# Tuning an antibody Fv against a SAV-6107-like HEPN domain-containing protein

The target is a SAV-6107-like HEPN domain-containing protein from Tessaracoccus, possibly one domain of it: MATTDPTPRPADRYVHAHRQAEQVALKVISASPRRFRGRHDVWELLGLVAPELGEWASFFGYLSTRVEVAAAGEHAIISAREADDLARDLERFCVDAARRVRRVGERGAS

The starting binder is an antibody Fv, with heavy-chain residues marked H:, light-chain residues marked L:, and each chain numbered sequentially: VH: QVQLKESGPDLVQPSQTLSLTCTVSGFSLEDYSVHWVRQPPGKGLEWVGTLKFYGLPKYNSALKSRLSISRDTSKNQVFLKLSSLETEDTAMYYCTRSERLDLGSPGMDYWGQGTSVTVSS VL: DIQMTQTTSSLSASLGDRVTFSCRASQDIYGNLNWYQQKPDGTVKLLIFYTDDLQSGVPSRFSGSGSGTDYSLTIANLEQEDFATYFCQQKLLGIETFGSGTKLEIK

Computed backbone of the complex, before any changes:
């Protein structure tokens, strides 16, 4: 009898990837000495404290409504391809953040 | 084969609206951002605007009040509309693409041949 | 708005020379700087992205450098096909800006 491991639904993988991106963004924001009064969207704050990540902030912010719909149970709106793409985008987000921080550090180290 | 092709009128009058179409093949508009870039005769390249792969337009601030960029994904087309034309809008207009989320990735890697637009009374 | 300045409008050089093109941004662009070549027939090619990464198929005699606001493109051992116009471009914050270009002419 063959045993099959369940694969997470595409919608669950998509929501998870967006949540992981939020955690990376929150870490960047919390490391910043700048503070902003009131409640701000995490993606607005990311773009303010780290302008070099502004395109990522715009992208993940744009997806927030779709992520909320998927998390609320509308699983069919997320294809397997969309989930795979977002997982790849998350990895590039982490790499680009690290690369830009390294380049800024190198300029400041001279 | 990746291709982009610009089409539209080659002669228009001041105050009219320019309407250009970029027809793409060999890739999905949902995977790549498409840019409009223009070059006035004897001058350099000027970015007009971008339609991001996720559907958000971005515009050159100098043109923003007269500019609209949109798409029809099912027809593989990206549209440029530039209203209230001036003679300074005379240029070669190119469409070009870039990889999704092109921060730190390749720039505009495939270009159309361009379409010549003259704004003259 | 970010402005990109290429102060030199043209350069003259001979085959085999080394030339350097300069590009300055009005603010820090965090390495978000590309270089393009435009041939006399109008065709445009991406040469370098993210300051110093070579596009596939571009010869190793092309190199890029820079940080902050100051960026450079260098061509070593100039060949006949290198006589063209070179544009820098920034891509920070979803806004794209080209420099005015520098034309490389044969001496």

Every structure and every effect on binding described here was computed, the effects from how a structure prediction model judged the interface; none was measured.

## 1. H:Phe53→Tyr, H:Asp102→Phe and H:Gly104→Glu

Relative to the starting design, H:Phe53→Tyr, H:Asp102→Phe and H:Gly104→Glu together made a poorer predicted binder of the target. They were not kept.

In CDR-H2, H:Phe53 had packed against target Phe59, and tyrosine kept that contact. The other two edits sat in CDR-H3, where neither original residue had a steady contact. H:Phe102 only grazed target Arg92, and H:Glu104 found no stable partner. Meanwhile L:Tyr50 lost its packing on target Arg99, which may have contributed to the decline. The edits came together, so none can be singled out.

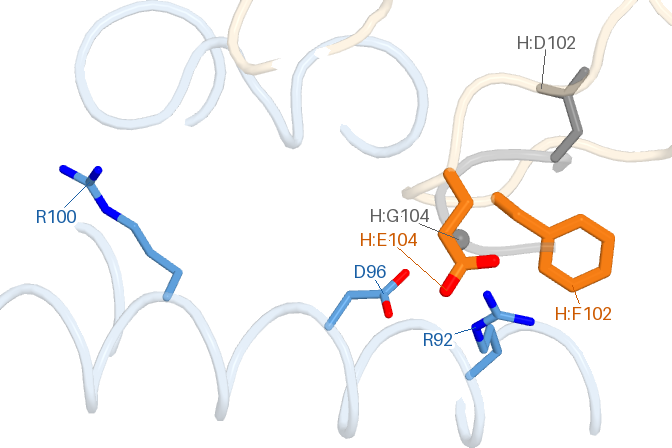
Close-up of H:Asp102→Phe and H:Gly104→Glu near target Arg92, Asp96 and Arg100, with the old side chains gray, the new ones orange and the target's residues blue. Here and below, any dashes link polar atoms that lie close in one sampled model; the text goes by what most predictions agree on, which may be fewer bonds.

## 2. H:Phe53→Tyr, H:Tyr54→Ser and L:Asp28→His

The predicted binding outlook for H:Phe53→Tyr, H:Tyr54→Ser and L:Asp28→His was strongly negative, and the starting design remained the best design so far.

H:Tyr54, in CDR-H2, had hydrogen-bonded to target Ser58 and packed on Phe59 and Tyr62. In CDR-L1, L:Asp28 had formed a salt bridge with target Arg107. The new complex was placed too uncertainly for its contacts to be read. One plausible reason for the drop is that serine has no aromatic ring to cover Phe59 and Tyr62, though the trio was never separated.

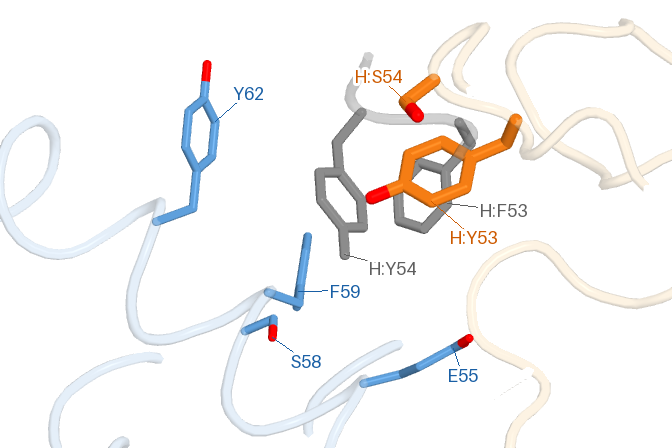
Close-up of H:Phe53→Tyr and H:Tyr54→Ser, with target Glu55, Ser58, Phe59 and Tyr62.

## 3. H:Tyr54→Leu, L:Asn32→Asp and L:Gly94→Tyr

Introduced into the starting design, H:Tyr54→Leu, L:Asn32→Asp and L:Gly94→Tyr produced a large predicted loss in binding to the target. The set was dropped.

Leucine at H:54 is greasy but lacks tyrosine's ring and hydroxyl, so it could not reproduce the full set of contacts with Ser58, Phe59 and Tyr62. L:Asn32, in CDR-L1, had no steady contact to lose. L:Gly94, in CDR-L3, had made a hydrogen bond from its backbone to target Glu55, and a bulky tyrosine may have disturbed it. The modelled pose was too unsure to show which edit mattered.

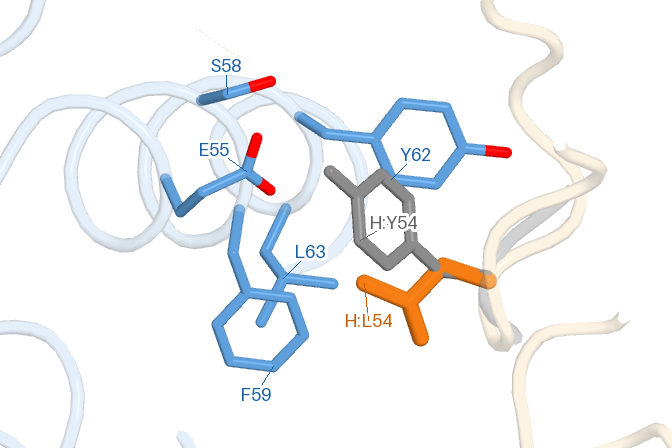
Close-up of H:Tyr54→Leu, the variant laid onto the earlier design's pose, with target Glu55, Ser58, Phe59, Tyr62 and Leu63.

## 4. H:Arg100→Ile, H:Ser105→Glu and L:Leu93→Glu

Against the target, the variant with H:Arg100→Ile, H:Ser105→Glu and L:Leu93→Glu was predicted to perform far worse than the starting design, which stayed in place.

H:Arg100, in CDR-H3, had paired its positive charge with target Asp89. Isoleucine has no charge to offer, a likely part of the loss. L:Leu93, in CDR-L3, had packed on target Pro51 and Gly54, while H:Ser105 had made no steady contact. No trustworthy new contacts emerged, and the three effects cannot be separated.

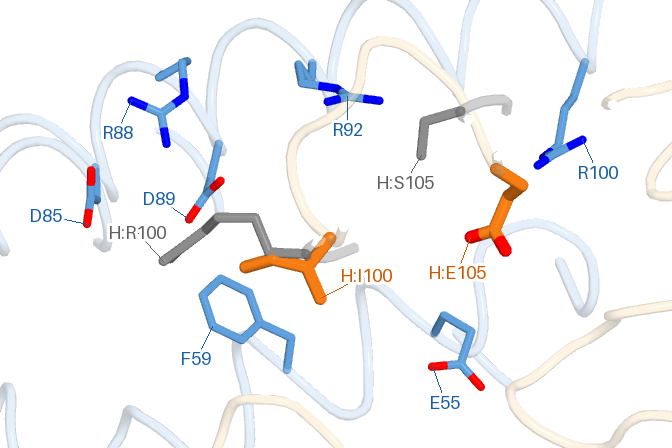
Close-up of H:Arg100→Ile and H:Ser105→Glu, the variant laid onto the earlier design's pose, with target Glu55, Phe59, Asp85, Arg88, Asp89, Arg92 and Arg100.

## 5. H:Phe53→Tyr, H:Leu56→Phe and H:Asp102→Phe

The binder with H:Phe53→Tyr, H:Leu56→Phe and H:Asp102→Phe was predicted to bind the target more avidly than the starting design. It became the best design so far, and all three edits were carried forward.

H:Tyr53 again packed on target Phe59. In CDR-H2, H:Leu56 had only brushed Ser58, whereas phenylalanine packed on Tyr62. In CDR-H3, H:Phe102 now packed on Arg92, where aspartate had made no steady contact. H:Leu101 lost its packing on Phe59. The added aromatic surface probably outweighed that loss, but the gain belongs to the group.

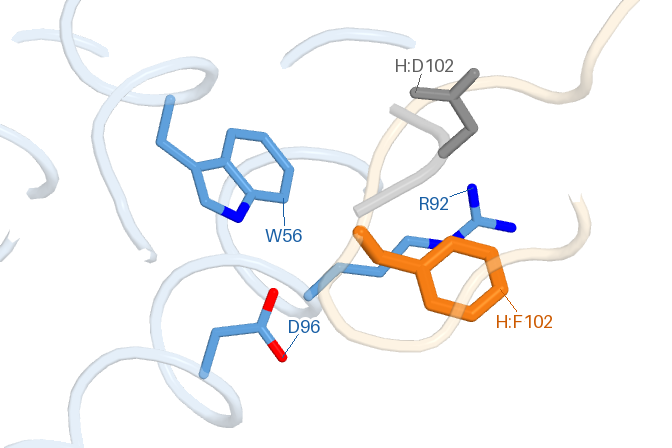
Close-up of H:Asp102→Phe, the old binder laid onto the new pose, with target Trp56, Arg92 and Asp96.

## 6. H:Asp31→Leu, H:Tyr54→Met and H:Leu101→Ile

H:Asp31→Leu, H:Tyr54→Met and H:Leu101→Ile together gave what was probably a much worse binder, by prediction. Design 5 remained the best design so far.

H:Asp31, in CDR-H1, had formed a salt bridge with target Arg81, despite lying near the like-charged Asp85. Leucine cannot make that charge pairing, which may explain part of the fall. H:Tyr54 had packed on Phe59 and Tyr62, and H:Leu101 on Glu55 and Trp56. The new arrangement was not settled enough to interpret, so the blame stays shared.

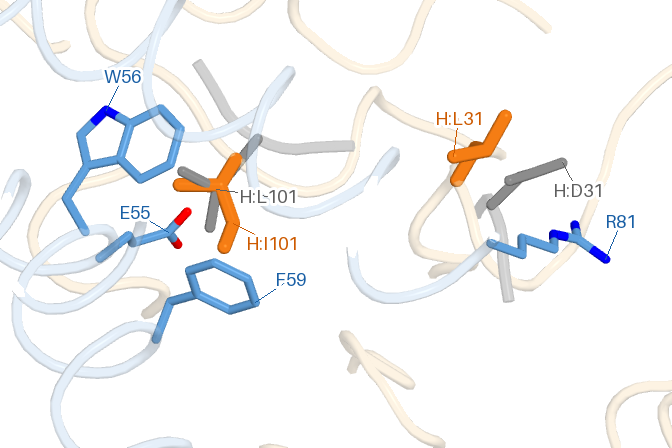
Close-up of H:Asp31→Leu and H:Leu101→Ile, with target Glu55, Trp56, Phe59 and Arg81.

## 7. H:Arg100→Ser, H:Phe102→Tyr and L:Leu92→Gln

Relative to the best design so far, H:Arg100→Ser, H:Phe102→Tyr and L:Leu92→Gln made a far poorer predicted binder of the target, and none was kept.

H:Arg100 had formed salt bridges with target Asp85 and Asp89, although the like-charged Arg88 was close. Serine carries no charge, so losing those pairings probably hurt. H:Phe102 had packed on Arg92, and L:Leu92, in CDR-L3, on Pro51 and Glu52. The replacements had no reliable modelled contacts, leaving their separate effects unknown.

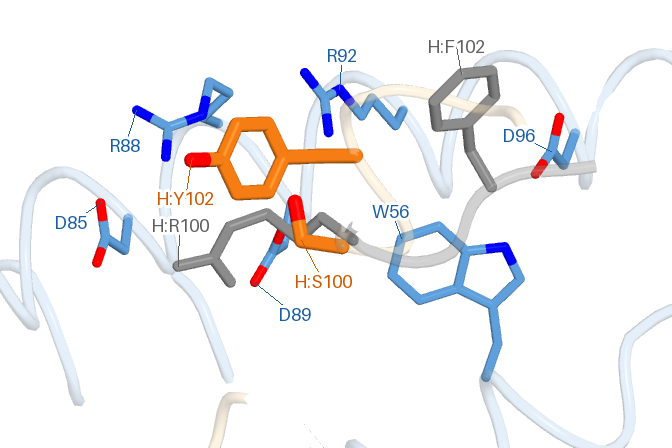
Close-up of H:Arg100→Ser and H:Phe102→Tyr, the variant laid onto the earlier design's pose, with target Trp56, Asp85, Arg88, Asp89, Arg92 and Asp96.

## 8. H:Phe102→Trp

The predicted binding outlook for H:Phe102→Trp was neutral. Phenylalanine was retained.

Both side chains packed on target Arg92. Tryptophan is larger but still aromatic, so it probably filled much the same role. As the only edit, it gave a clean comparison: extra ring size brought no clear predicted benefit here.

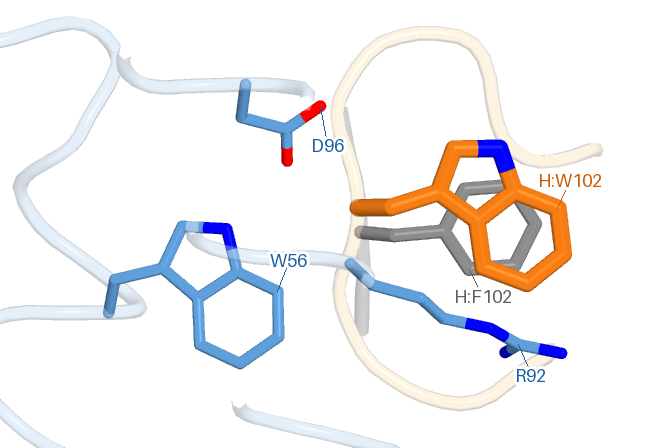
Close-up of H:Phe102→Trp, with target Trp56, Arg92 and Asp96.

## 9. H:Ser28→Phe, H:Tyr54→Arg and L:Leu93→Ala

Introduced into the best design so far, H:Ser28→Phe, H:Tyr54→Arg and L:Leu93→Ala produced a large predicted loss in binding, and design 5 stayed in front.

H:Ser28, in CDR-H1, had no steady contact. H:Tyr54 had packed on target Phe59 and Tyr62, and L:Leu93 on Pro51 and Gly54. Arginine is charged and not aromatic, a likely poor substitute beside those two rings. Alanine also offers less surface than leucine. With the new pose uncertain, neither change can be held solely responsible.

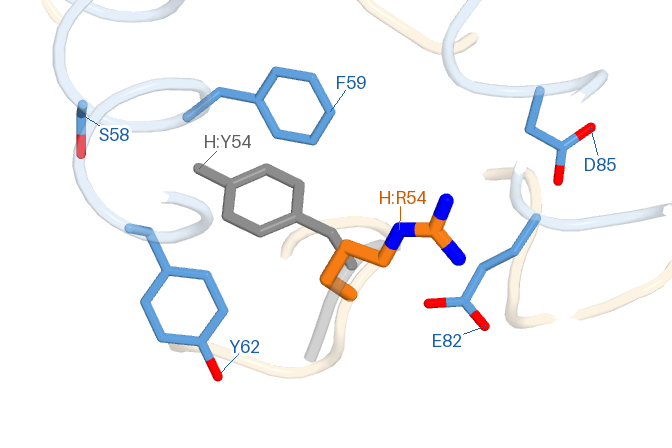
Close-up of H:Tyr54→Arg, with target Ser58, Phe59, Tyr62, Glu82 and Asp85.

## 10. H:Phe56→Asn, L:Tyr30→Trp and L:Lys91→Ala

Against the target, the variant with H:Phe56→Asn, L:Tyr30→Trp and L:Lys91→Ala was predicted to perform far worse than the best design so far. It was set aside.

The contacts hardly changed. H:Asn56 still packed on target Tyr62, L:Trp30 still packed on Pro51 and Glu52, and L:Ala91 touched Glu55 as lightly as lysine had. Asparagine does give up an aromatic ring, but the contacts do not explain so large a drop.

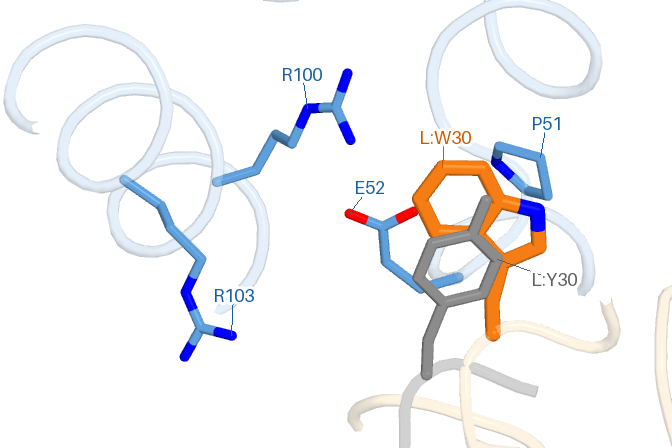
Close-up of L:Tyr30→Trp, with target Pro51, Glu52, Arg100 and Arg103.

## 11. H:Lys52→Tyr

The binder with H:Lys52→Tyr was predicted to bind the target more avidly than design 5. It became the best design so far, with tyrosine carried forward.

In CDR-H2, H:Lys52 had formed a salt bridge with target Glu55. Tyrosine exchanged it for a hydrogen bond plus packing on the same residue. Elsewhere, H:Tyr53 gained a hydrogen bond to Asp89, and L:Tyr50 gained one to Arg103. Tyrosine's mix of polar and aromatic character probably suited this spot better than charge alone, and here the single edit earns the credit.

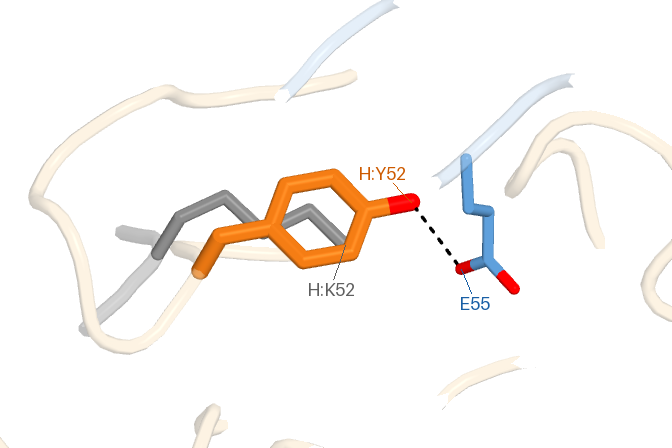
Close-up of H:Lys52→Tyr, with target Glu55.

## 12. H:Gly104→Glu

H:Gly104→Glu, tried alone, was probably a worse binder by prediction, so glycine stayed.

In CDR-H3, H:Gly104 had merely grazed target Arg99. Glutamate formed a salt bridge with it, a sensible pairing of opposite charges. At the same time, H:Tyr53 lost its hydrogen bond to Asp89. These contacts do not settle why the overall prediction fell.

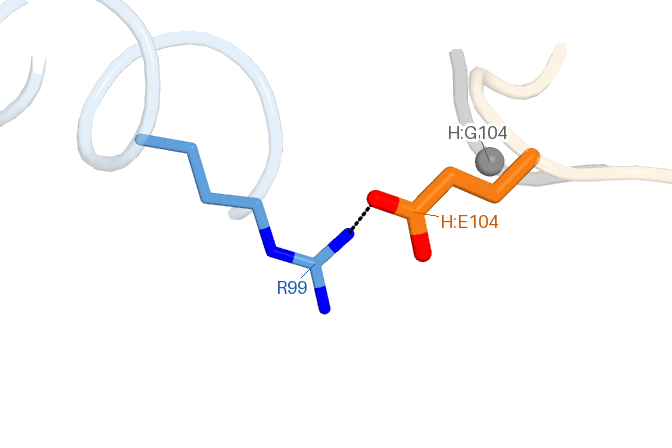
Close-up of H:Gly104→Glu, with target Arg99.

## 13. H:Phe56→Gln, H:Phe102→Ile and L:Tyr30→Pro

Relative to the best design so far, H:Phe56→Gln, H:Phe102→Ile and L:Tyr30→Pro made a poorer predicted binder of the target. Design 11 held its place.

H:Gln56 kept packing on target Tyr62 and added a hydrogen bond to it. H:Ile102 packed on Trp56 and Arg92, where phenylalanine had lightly touched Trp56 and Asp96. L:Pro30 kept Glu52 but lost Pro51, while L:Asp53 gained a salt bridge with Arg99. Each edit removed an aromatic ring, which may have cost more than the new contacts returned.

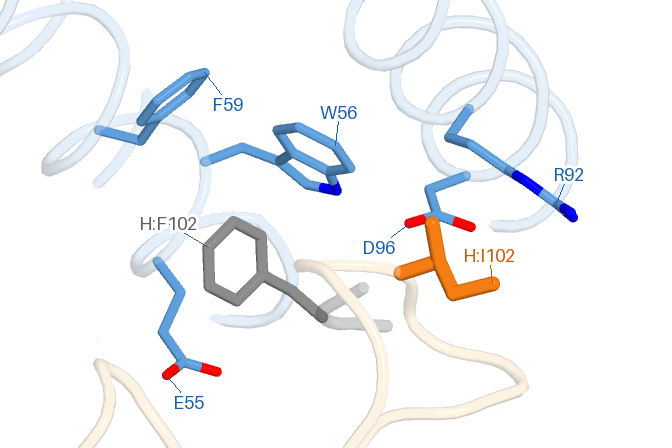
Close-up of H:Phe102→Ile, with target Glu55, Trp56, Phe59, Arg92 and Asp96.

## 14. L:Gly94→Leu

Introduced into the best design so far, L:Gly94→Leu produced a large predicted loss in binding to the target, and glycine was kept.

In CDR-L3, L:Gly94 had only skimmed target Glu55. Leucine packed on Glu55 and Ser58, yet L:Glu96 now lay close to Glu55. Two negative charges repel, so that approach may have offset the added packing.

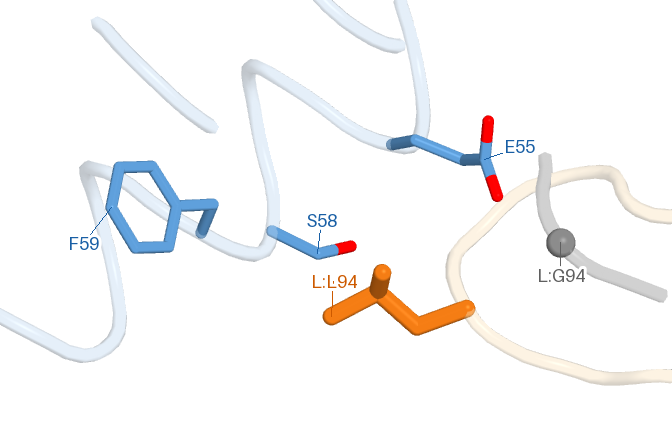
Close-up of L:Gly94→Leu, with target Glu55, Ser58 and Phe59.

## 15. H:Glu30→Thr, H:Gly104→Glu and L:Asn32→Tyr

The predicted binding outlook for H:Glu30→Thr, H:Gly104→Glu and L:Asn32→Tyr was positive. This became the best design so far, with all three edits adopted.

The binder's pose shifted. H:Glu104 packed on target Arg99 and formed a salt bridge with it. L:Tyr32 lightly touched Arg99 and Arg103 instead of Glu52, while H:Thr30 gave up a faint contact with Arg81. H:Phe102 gained packing on Val95 and Asp96, and H:Arg100 packed on Asp85 and moved away from Arg88. H:Tyr53 lost its hydrogen bond to Asp89, and L:Tyr30 its packing on Glu52. The broader CDR-H3 contacts may account for the gain. H:Glu104 had fared worse alone, so its value appears to depend on its companions.

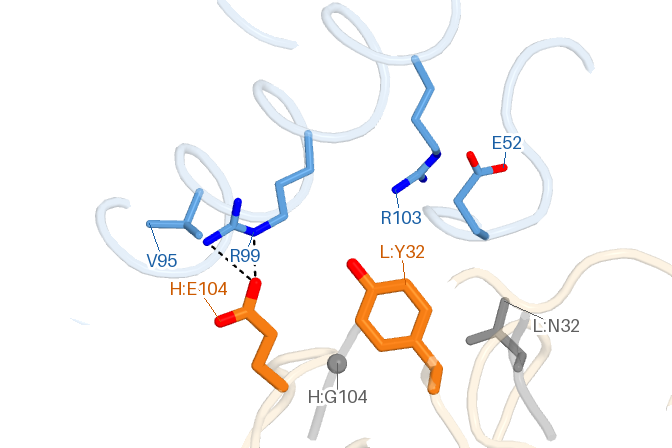
Close-up of H:Gly104→Glu and L:Asn32→Tyr, with target Glu52, Val95, Arg99 and Arg103.

## The overall best design

Design 15 finished as the overall best, predicted to be far better than the start: VH: QVQLKESGPDLVQPSQTLSLTCTVSGFSLTDYSVHWVRQPPGKGLEWVGTLYYYGFPKYNSALKSRLSISRDTSKNQVFLKLSSLETEDTAMYYCTRSERLFLESPGMDYWGQGTSVTVSS VL: DIQMTQTTSSLSASLGDRVTFSCRASQDIYGYLNWYQQKPDGTVKLLIFYTDDLQSGVPSRFSGSGSGTDYSLTIANLEQEDFATYFCQQKLLGIETFGSGTKLEIK

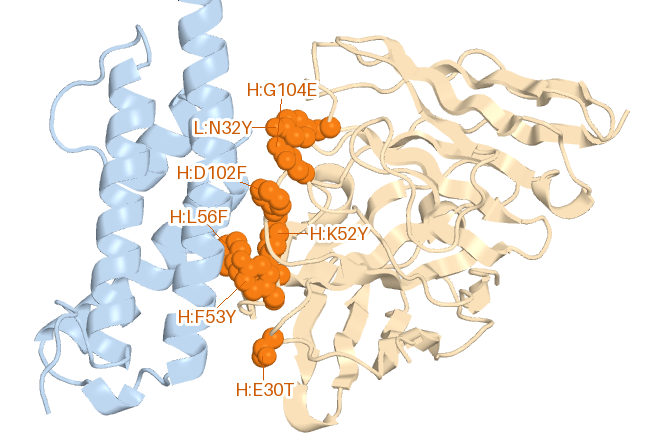
The whole final complex, with the target pale blue, the binder pale orange, and the side chains that differ from the start shown as orange spheres.

## What this target wants from a binder

The predictions favor an aromatic CDR-H2. H:Tyr54 covers target Phe59 and Tyr62; serine, leucine, methionine and arginine there all appeared in much weaker designs, though never alone. H:Tyr52 suits Glu55, the clearest single gain. H:Tyr53 packs on Phe59, and H:Phe56 on Tyr62. Polar replacements at H:56 appeared only in losing groups.

In CDR-H3, the predictions favor keeping H:Arg100 opposite the acidic Asp89, and a large aromatic at H:102 near Arg92, Val95 and Asp96. Phenylalanine and tryptophan were equivalent there. H:Leu101 packs on Glu55, Trp56 and Phe59. H:Glu104 can pair with Arg99, but the predictions favored it only in company. In CDR-H1, H:Asp31 answers Arg81.

On the light chain, L:Leu92 and L:Leu93 supply greasy contact around Pro51 and Glu52, and L:Tyr30 reaches Arg103 and Arg107 in the final pose. Their replacements lost only in groups, so their individual worth remains uncertain. L:Gly94 is best left small, since leucine alone was strongly disfavored.

The main things to avoid are uncharged residues in place of H:Arg100 or H:Asp31, loss of the ring at H:54, and bulk at L:94. A new contact is not enough by itself: several designs gained one and were still predicted to bind less well.